# Side-chain variants of a minibinder against A-type ATP synthase subunit E

One lysine stands out in the binding site on subunit E of the A-type ATP synthase from Ignicoccus hospitalis. In the starting complex with an 80-residue minibinder, it pairs with a binder aspartate, hydrogen-bonds to the binder's backbone and lies against a proline. All structures and outcomes described here come from computation, and none has been measured.

Target sequence: MVKVEFAGDVKNLTSYIEKDAKAKIDSVVEEAVKEAEKLLNEKKEELLERAVVDVEKLLSDAQARLSAEKSSIDMEVRRKVEERKKELFQKVVEEAWKRALEEAEKKTERYKKFLEKVLIAMSNEAGEDEVIAYVRADDLEDVRAMVQEKGLKNVVEVKDVKEVGREIKGGVLGKSKSGGVWYNYTLEKAFDELLREVYPKVLEALGF

Starting binder sequence: MSKAAREELERLEREAERLMAEAERLDDSDDEDADNANTDKMFDQLKKLQKHFVENGNDESIGTIYALLVTLLWNNPFKN

This is the structural model for those sequences.
């Protein structure tokens, strides 16, 4: 009886030790699995966050490149337009001025009408102020006749513009007898005023 | 230059020629209001021809453009 009871107690003790050891092993394995799952989830979240940041950076960089390319194209288009305007301006100015000088040299009917118009305009601007009309030598007779024909009482003398150390291609350079005031109604000034009306931005770009 | 652009240029040049001829007639008259109105039309026509040149990039309109400019010089000096 003692031997059997002692043998029964040994078997129950052995079974208890085996169950307790298995439970501890199972607990260690379960904790290891939970820790592994936690590390995997943390790494997964980290990789997803980095991927989102990388994609956002790629999109931002692409948008910046597209914006820079659009700006470069816009500048090139503006440059081409301004170059074409300058080309047109140079060709037109040269041909128009050459034609105007030819008519002034030949004293065409249009030039003589212009000369009369600017003489009257100068006389009207001067008002009560007595003026000397300075003209090129070739225009002296015509302008003197125009002063008499139009009754321009404030134009008291008509002289060669070389007498004041200047040269003009046509028109009238008036000087107040009271001194200190010039009335520039020259062909050069008329052409410059016309160009400023037609080509103000192009003229500025060319340094006129 | 396209056929459409050439047809537009021809139309613009015909109108420019009409305006320059009218300016010559008005130069012999005392109708200052008609002269000023025709001058404004010549400035507008010049702008249209400039735009056509810039858009199409050819020299065919240069003769008409400078002819308008010289006509404005002679007929309306110092009057804007």
């Amino acid at each position: 009886m003692v031997k059997v009871e002692f043998a029964g107690d040994v078997k129950n003790l052995t079974s208890y030790i085996e169950k307790d050891a298995k439970a501890k092993i199972d607990s260690v394995v379960e904790e290891a699995v939970k820790e592994a799952e936690k590390l995997l989830n943390e790494k997964k979240e980290e990789l997803l966050e980095r991927a989102v940041v990388d994609v956002e950076k790629l999109l931002s960089d692409a948008q910046a490149r597209l914006s820079a390319e659009k700006s470069s194209i816009d500048m090139e288009v503006r440059r081409k337009v301004e170059e074409r305007k300058k080309e047109l301006f140079q060709k037109v100015v040269e041909e128009a001025w050459k034609r105007a000088l030819e008519e002034a040299e030949k004293k065409t009917e249009r030039y003589k009408k212009f000369l009369e118009k600017v003489l009257i305009a100068m006389s009207n601007e001067a008002g009560e102020d007595e003026v000397i009309a300075y003209v090129r030598a070739d225009d002296l007779e015509d302008v003197r006749a125009m002063v008499q024909e139009k009754g321009l009482k404030n134009v008291v003398e008509v002289k060669d513009v070389k007498e004041v150390g200047r040269e003009i291609k046509g028109g009238v350079l008036g000087k107040s007898k009271s001194g200190g005031v010039w009335y520039n109604y020259t062909l050069e000034k008329a052409f410059d005023e016309l160009l400023r009306e037609v080509y103000p931005k192009v003229l500025e770009a060319l340094g006129f | 230059m396209s056929k459409a652009a050439r047809e537009e240029l021809e139309r613009l040049e015909r109108e420019a020629e009409r305006l320059m001829a009218e300016a010559e007639r008005l130069d012999d008259s005392d109708d200052e209001d008609a002269d000023n109105a025709n001058t404004d039309k010549m400035f507008d026509q010049l702008k249209k021809l400039q735009k056509h040149f810039v858009e199409n990039g050819n020299d065919e309109s240069i003769g008409t453009i400078y002819a308008l400019l010289v006509t404005l010089l002679w007929n309306n000096p110092f009057k804007n």

That lysine is the target's Lys117. The binder's first helix brings acidic residues to it and to Lys113, while the second helix lies along target Leu88, Leu194 and Val198. The third helix runs from target Lys91 to Phe114, and the closing loop covers Val118 and Tyr185. Every residue numbered above 80 belongs to the target, and all mutations are in the binder.

Each design is made from, and compared with, the reference, meaning the best design up to that point. The starting binder is the first reference.

## 1. Lys47 to Leu, Asp59 to Glu and Ala67 to Glu

If Lys47 to Leu, Asp59 to Glu and Ala67 to Glu are introduced, the predicted verdict for binding is essentially no change. Binder positions 47 and 67 previously have no consistent partner. Leu47 now rests against target Lys201, Val202 and Ala205, and Glu67 forms salt bridges with Arg99 and Arg110. Glu59 keeps the aspartate's pairing with target Lys91.

Elsewhere, binder Phe53 and Val54 gain contacts, while Leu46 loses target Val198. The contacts do not explain why these additions bring no benefit. The mutations are not carried forward.

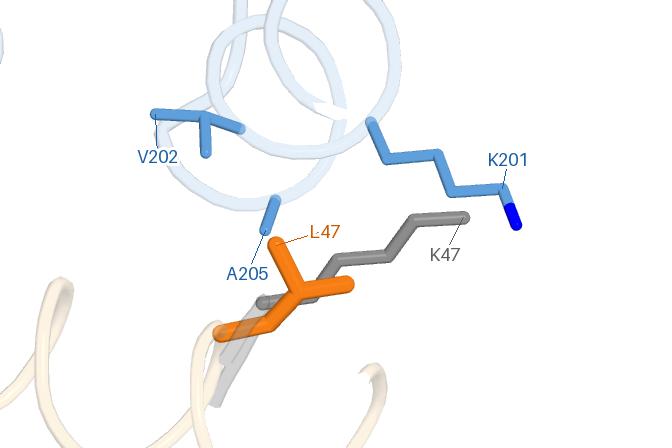
Lys47 to Leu, with the old side chain in gray, the new one in orange, and target Lys201, Val202 and Ala205 in blue. The close-ups each come from a single predicted structure, whose polar contacts are dashed; a bond that most other predictions lack is treated as absent in the text.

## 2. Trp74 to Phe

The Trp74 to Phe variant's computed affinity for the target is maintained. The tryptophan, on the third helix, sits among target Ala100, Glu103, Arg110, Tyr111, Phe114 and Leu187. It hydrogen-bonds to Glu103 and, through its backbone, to Lys117.

Phenylalanine occupies the same pocket but loses Leu187 and the hydrogen bonds. The smaller ring, which lacks the indole NH, apparently covers enough of the pocket to serve. The starting binder remains the reference.

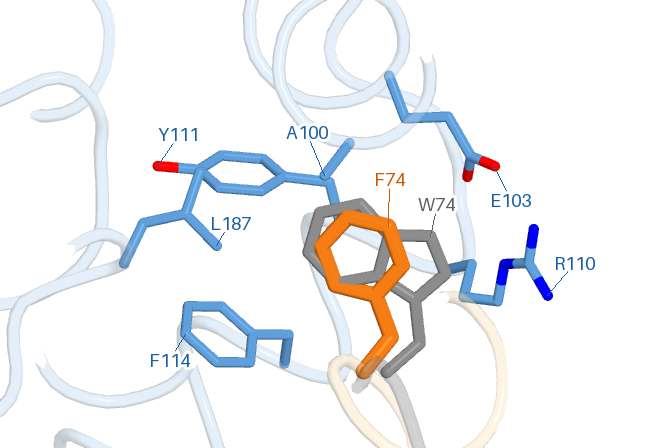
Trp74 to Phe among target Ala100, Glu103, Arg110, Tyr111, Phe114 and Leu187.

## 3. Phe53 to Trp, Trp74 to Ala and Pro77 to Ile

Phe53 to Trp, Trp74 to Ala and Pro77 to Ile are expected to leave the binder holding the target about as tightly, although in a different pose. Binder residue 53 moves from target Leu88 to Lys85, and Ala74 only grazes Ala96, Arg99 and Arg110. Where the loop's Pro77 lies against target Phe114, Lys117 and Val118, Ile77 reaches Trp97, Ala100, Leu187, Phe191 and Leu194.

The isoleucine's nonpolar contacts may compensate for the missing ring, so this design does not show that alanine would suffice in the original pose. The reference is unchanged.

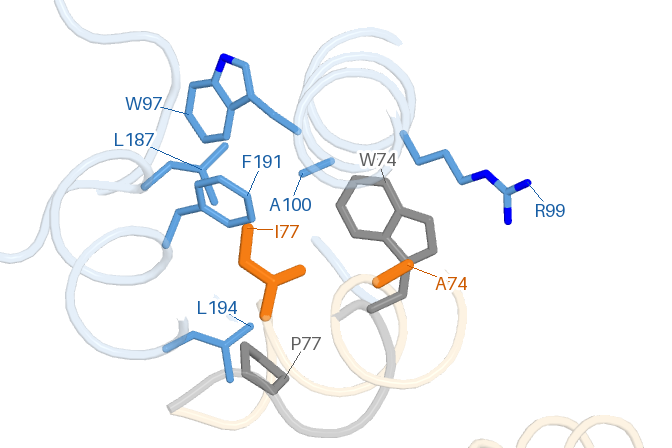
Pro77 to Ile and Trp74 to Ala, with the old binder overlaid on the new pose, near target Trp97, Arg99, Ala100, Leu187, Phe191 and Leu194.

## 4. Phe43 to Ile, Asp59 to Glu and Tyr66 to Ala

Carrying Phe43 to Ile, Asp59 to Glu and Tyr66 to Ala, the binder is predicted to bind the target more readily. Ile43, on the second helix, gives up the phenylalanine's steady contacts with target Leu194, Glu197 and Val198. Glu59 preserves the salt bridge to Lys91, and Ala66 sits against target Glu95 and Ala96, as the tyrosine does.

Nearby, binder Ile62 gains target Val92, and the Gly63 backbone hydrogen-bonds to Arg99. Binder Glu24 also pairs with Arg110, although Leu46 and Leu73 lose some packing. Removing bulk may let the third helix settle more closely against the target, but no mutation is tested alone. All three are carried forward in the new reference.

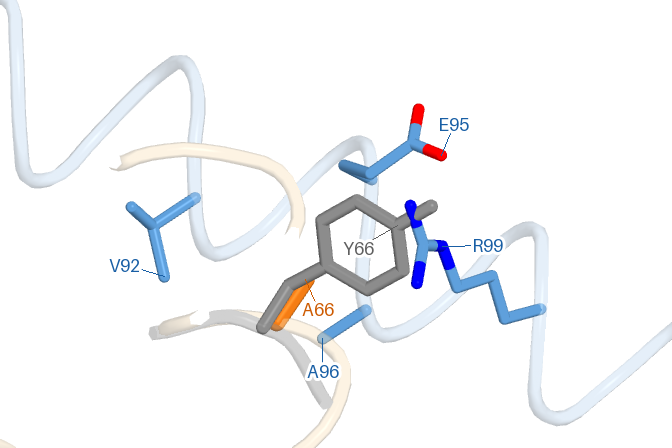
Tyr66 to Ala beside target Val92, Glu95, Ala96 and Arg99.

## 5. Trp74 to Phe

In terms of predicted binding, Trp74 to Phe puts the binder on par with the new reference. The phenyl ring keeps target Ala100, Glu103, Arg110 and Phe114, and this time the backbone bond to Lys117 survives. Contacts with Tyr111 and Leu187 and the hydrogen bond to Glu103 disappear. As in design 2, that hydrogen bond seems dispensable. The reference keeps its tryptophan.

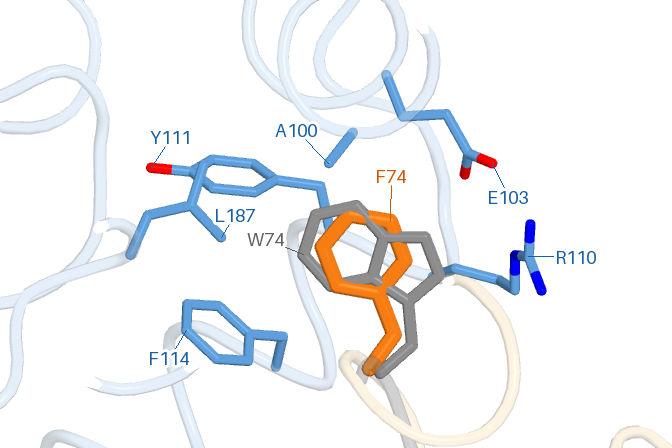
Trp74 to Phe with target Ala100, Glu103, Arg110, Tyr111, Phe114 and Leu187.

## 6. Leu46 to Phe, Ile65 to Gln and Trp74 to Phe

The modelled effect of Leu46 to Phe, Ile65 to Gln and Trp74 to Phe is that binding gets slightly stronger. On the second helix, Leu46 only brushes target Val198, whereas Phe46 spans Phe89, Val92, Val198 and Val202. Gln65 retains the isoleucine's contact with target Val92. Phe74 holds its pocket, apart from Leu187 and the hydrogen bond to Glu103.

Because Phe74 alone is neutral, better filling of a nonpolar patch by Phe46 is a plausible cause. Its contribution cannot be separated from that of Gln65 or the combination. This design becomes the reference.

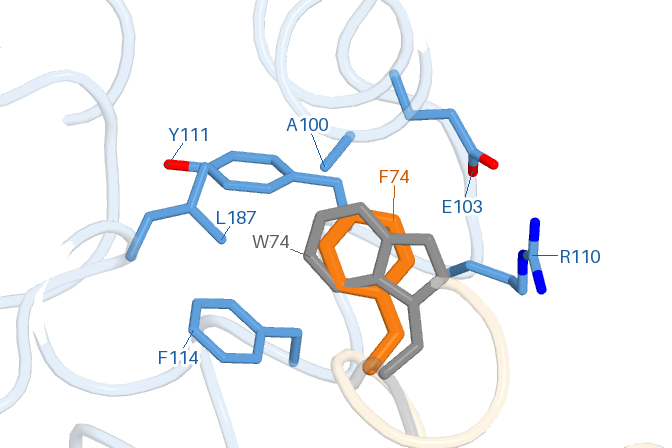
Trp74 to Phe surrounded by target Ala100, Glu103, Arg110, Tyr111, Phe114 and Leu187.

## 7. Lys47 to Asp, Gln50 to Met and Leu69 to Asp

If Lys47 to Asp, Gln50 to Met and Leu69 to Asp are introduced, the predicted verdict for binding is severe impairment. Asp47 keeps target Val202 and Ala205 but loses Lys201. Met50 keeps Phe89 and exchanges Val202 for Leu88 and Leu206. On the third helix, Leu69 lies against target Ala96 and Leu194, whereas Asp69 leaves Ala96 and hydrogen-bonds to Tyr199.

Stripping water from a carboxylate in such nonpolar surroundings probably costs more than the hydrogen bond returns. The other mutations may share the blame, and none is retained.

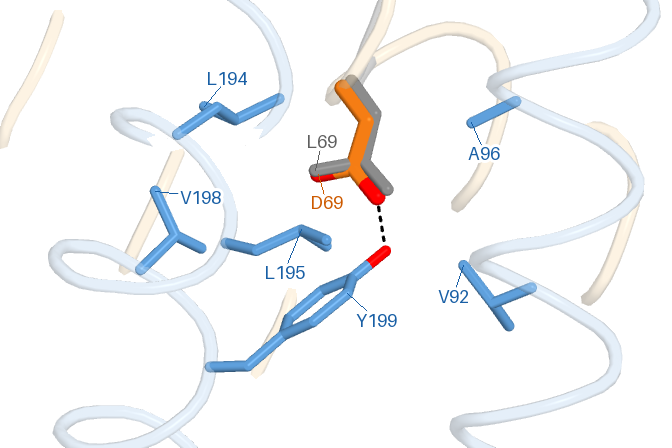
Leu69 to Asp among target Val92, Ala96, Leu194, Leu195, Val198 and Tyr199.

## 8. Leu72 to Ile

The Leu72 to Ile variant's predicted affinity is about the same as the reference's. Either side chain reaches from the third helix to target Leu194, suggesting that this nonpolar contact tolerates a change in branching. Leu72 stays.

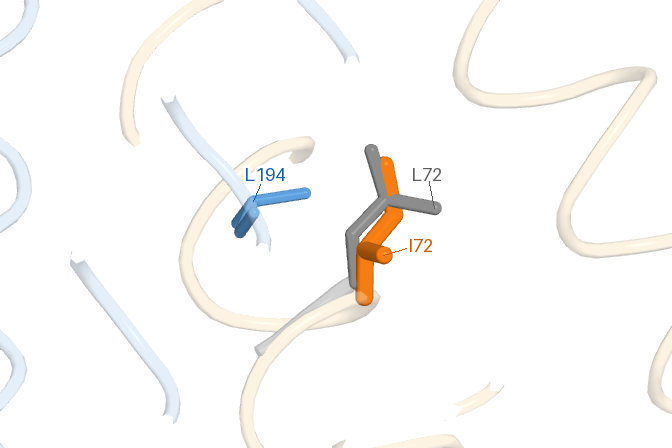
Leu72 to Ile next to target Leu194.

## 9. Leu73 to Arg

Leu73 to Arg is expected to leave the binder holding the target far less tightly. The leucine nestles against target Leu187, Ala190 and Phe191. With arginine, the binder cannot be placed reliably, so no new contacts can be described.

This single mutation identifies position 73 as sensitive. A long, charged side chain is presumably a poor match for a nonpolar patch that offers it no acidic partner. The reference keeps Leu73.

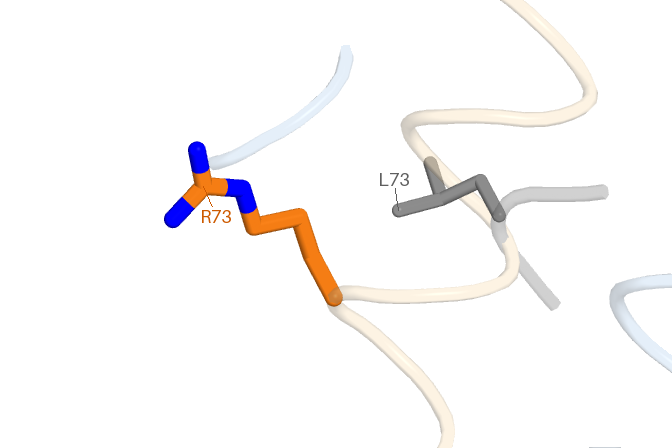
Leu73 to Arg, with the old binder overlaid on the new pose and no target residue near enough to draw.

## 10. Ile43 to Arg, Lys47 to Tyr and Phe53 to Leu

With Ile43 to Arg, Lys47 to Tyr and Phe53 to Leu, the binder is computed to bind the target much as before. Ile43 only skims target Glu197 and Lys201, whereas Arg43 forms a salt bridge with Glu197. Tyr47 retains Lys201 and Val202 but not Ala205, and Leu53 retains Leu88 but not Val92.

The added charge pair may offset thinner packing along the second helix, or each change may matter little. None is carried forward.

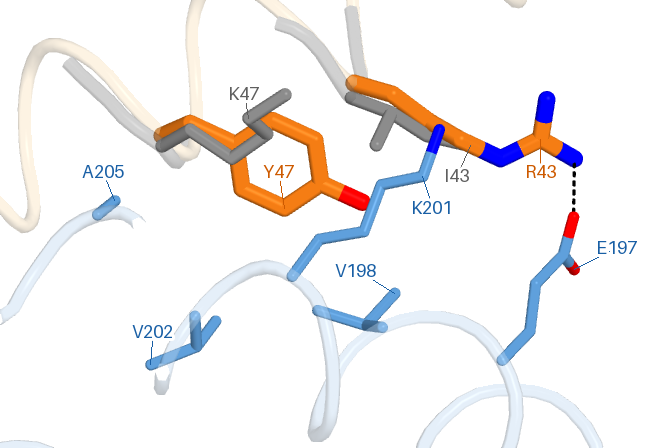
Lys47 to Tyr and Ile43 to Arg opposite target Glu197, Val198, Lys201, Val202 and Ala205.

## 11. Ile43 to Met, Ile62 to Lys and Ala66 to Ser

For modelled binding, Ile43 to Met, Ile62 to Lys and Ala66 to Ser leave the binder level with the reference. Met43 reaches target Glu197 and Val198, improving on the isoleucine's marginal contact. Lys62 keeps Lys91 and Val92 but loses Glu95.

Ser66 stays against target Glu95 and Ala96, loses Arg99 and hydrogen-bonds to the Val92 backbone. Its tolerance fits the idea that small size matters more than polarity here. The reference stands.

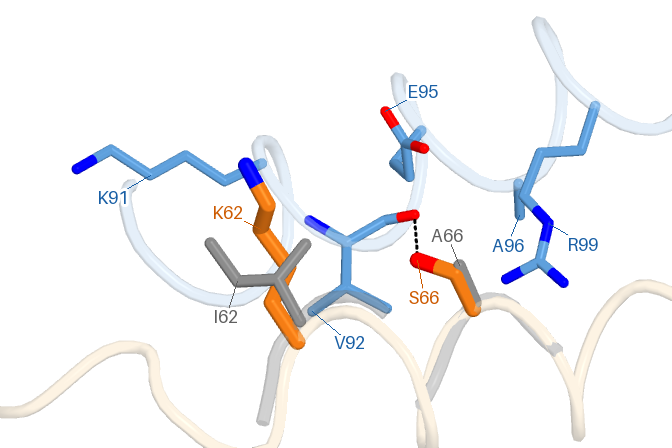
Ala66 to Ser and Ile62 to Lys alongside target Lys91, Val92, Glu95, Ala96 and Arg99.

## 12. Leu73 to Met, Phe74 to Met and Asn80 to His

The expected effect of Leu73 to Met, Phe74 to Met and Asn80 to His is that binding gets neither stronger nor weaker. Met73 reproduces the leucine's contacts with target Leu187, Ala190 and Phe191. Met74 keeps Ala100, Arg110, Tyr111 and Phe114, losing Glu103 and the backbone bond to Lys117. The terminal His80 hydrogen-bonds to target Glu197, which the asparagine scarcely reaches.

Flexible, nonpolar methionine appears to be an adequate substitute at both helical positions, in contrast to arginine at 73. These mutations are not kept.

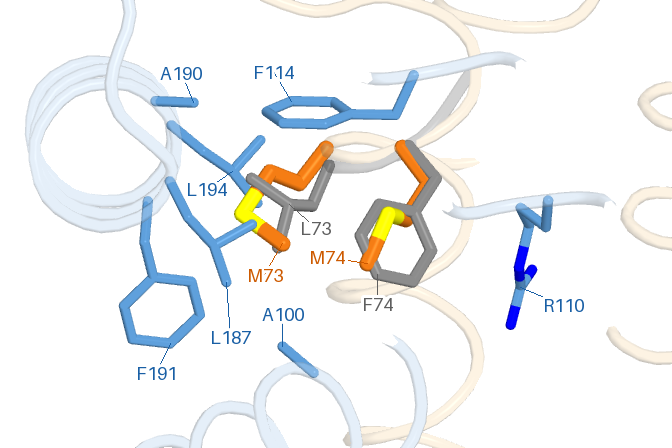
Phe74 to Met and Leu73 to Met with target Ala100, Arg110, Phe114, Leu187, Ala190, Phe191 and Leu194.

## 13. Ala67 to Asp

If Ala67 to Asp is introduced, the computed verdict for binding is no appreciable change. A glancing contact with target Arg99 becomes a salt bridge. Meanwhile, binder Asp27 loses its pairing with Lys113, and Ile62 loses Lys91.

As with Glu67 in design 1, an acid here brings no net gain, perhaps because the charges are about as well satisfied by water. Ala67 stays.

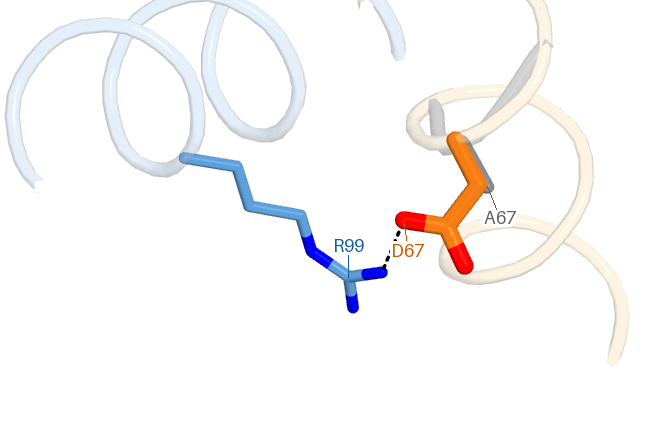
Ala67 to Asp beside target Arg99.

## 14. Gln50 to Tyr, Leu69 to Met and Lys79 to Asn

The predicted affinity of the variant with Gln50 to Tyr, Leu69 to Met and Lys79 to Asn is maintained. Tyr50 keeps target Phe89 and Val202, adding Leu206 and a hydrogen bond to the Lys85 backbone. Met69 keeps Ala96 and trades Leu194 for Phe191 and Leu195. Asn79, like the lysine, hardly engages target Glu197.

Together with design 7, this suggests that position 69 accepts a different shape provided it stays nonpolar. The reference is retained.

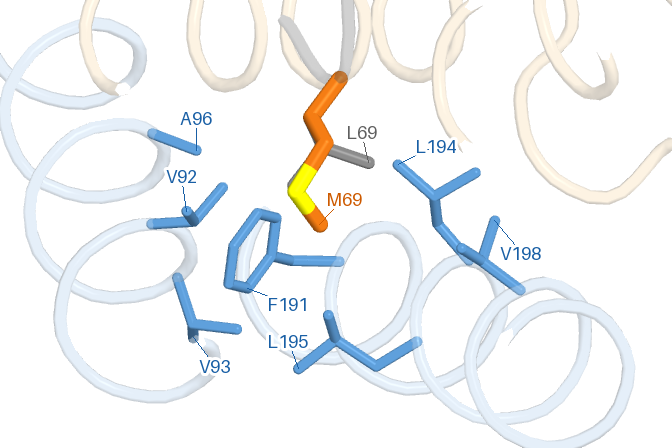
Leu69 to Met among target Val92, Val93, Ala96, Phe191, Leu194, Leu195 and Val198.

## 15. Lys79 to Arg

Lys79 to Arg is predicted to leave the binder holding the target slightly more tightly. In the closing loop, the lysine's faint contact with target Glu197 becomes a salt bridge, although the arginine also approaches the like-charged Lys201. Elsewhere, binder Ile43 gains target Val198, while Ile62 loses Lys91 and Leu69 loses Leu194.

The broad guanidinium group probably engages the carboxylate better than lysine or asparagine can, with nearby repulsion perhaps limiting the benefit. The mutation is carried forward.

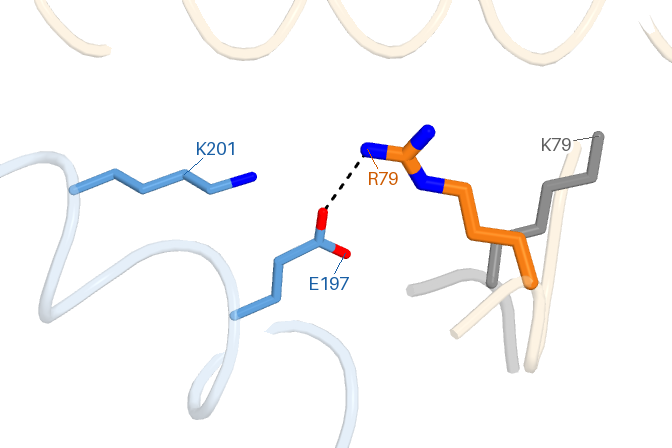
Lys79 to Arg near target Glu197 and Lys201.

## The final design and what the target wants

Design 15 is the best overall, and its predicted binding is far better than the starting binder's. It carries Phe43 to Ile, Leu46 to Phe, Asp59 to Glu, Ile65 to Gln, Tyr66 to Ala, Trp74 to Phe and Lys79 to Arg.

Final binder sequence: MSKAAREELERLEREAERLMAEAERLDDSDDEDADNANTDKMIDQFKKLQKHFVENGNEESIGTQAALLVTLLFNNPFRN

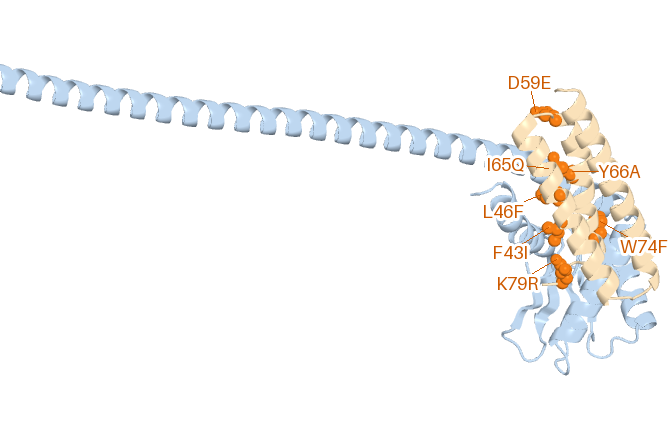
The whole final complex, with the target in pale blue, the binder in pale orange and the side chains that differ from the start as orange spheres.

The predictions favor a nonpolar core on the binder's third helix. Leucine or methionine suits position 73, against target Leu187, Ala190 and Phe191, and position 69, against Ala96. Position 74 accepts tryptophan, phenylalanine or methionine in the pocket beside target Phe114, and position 72 takes leucine or isoleucine. A small residue at 66 and phenylalanine at 46 also appear favorable, although the evidence for both comes from combined mutations.

Around that core, the predictions slightly favor arginine at binder position 79, facing target Glu197, and either acid at 59 pairs with Lys91. Binder Asp27 and Asp28 meet target Lys117 and Lys113, and Phe78 covers Val118 and Tyr185, but these positions are untested. Positions 43, 47 and 53 tolerate several side chains, and extra salt bridges from 67 bring no predicted gain.

Above all, the predictions favor keeping charge out of the nonpolar core, avoiding arginine at binder position 73 and, on less direct evidence, aspartate at 69.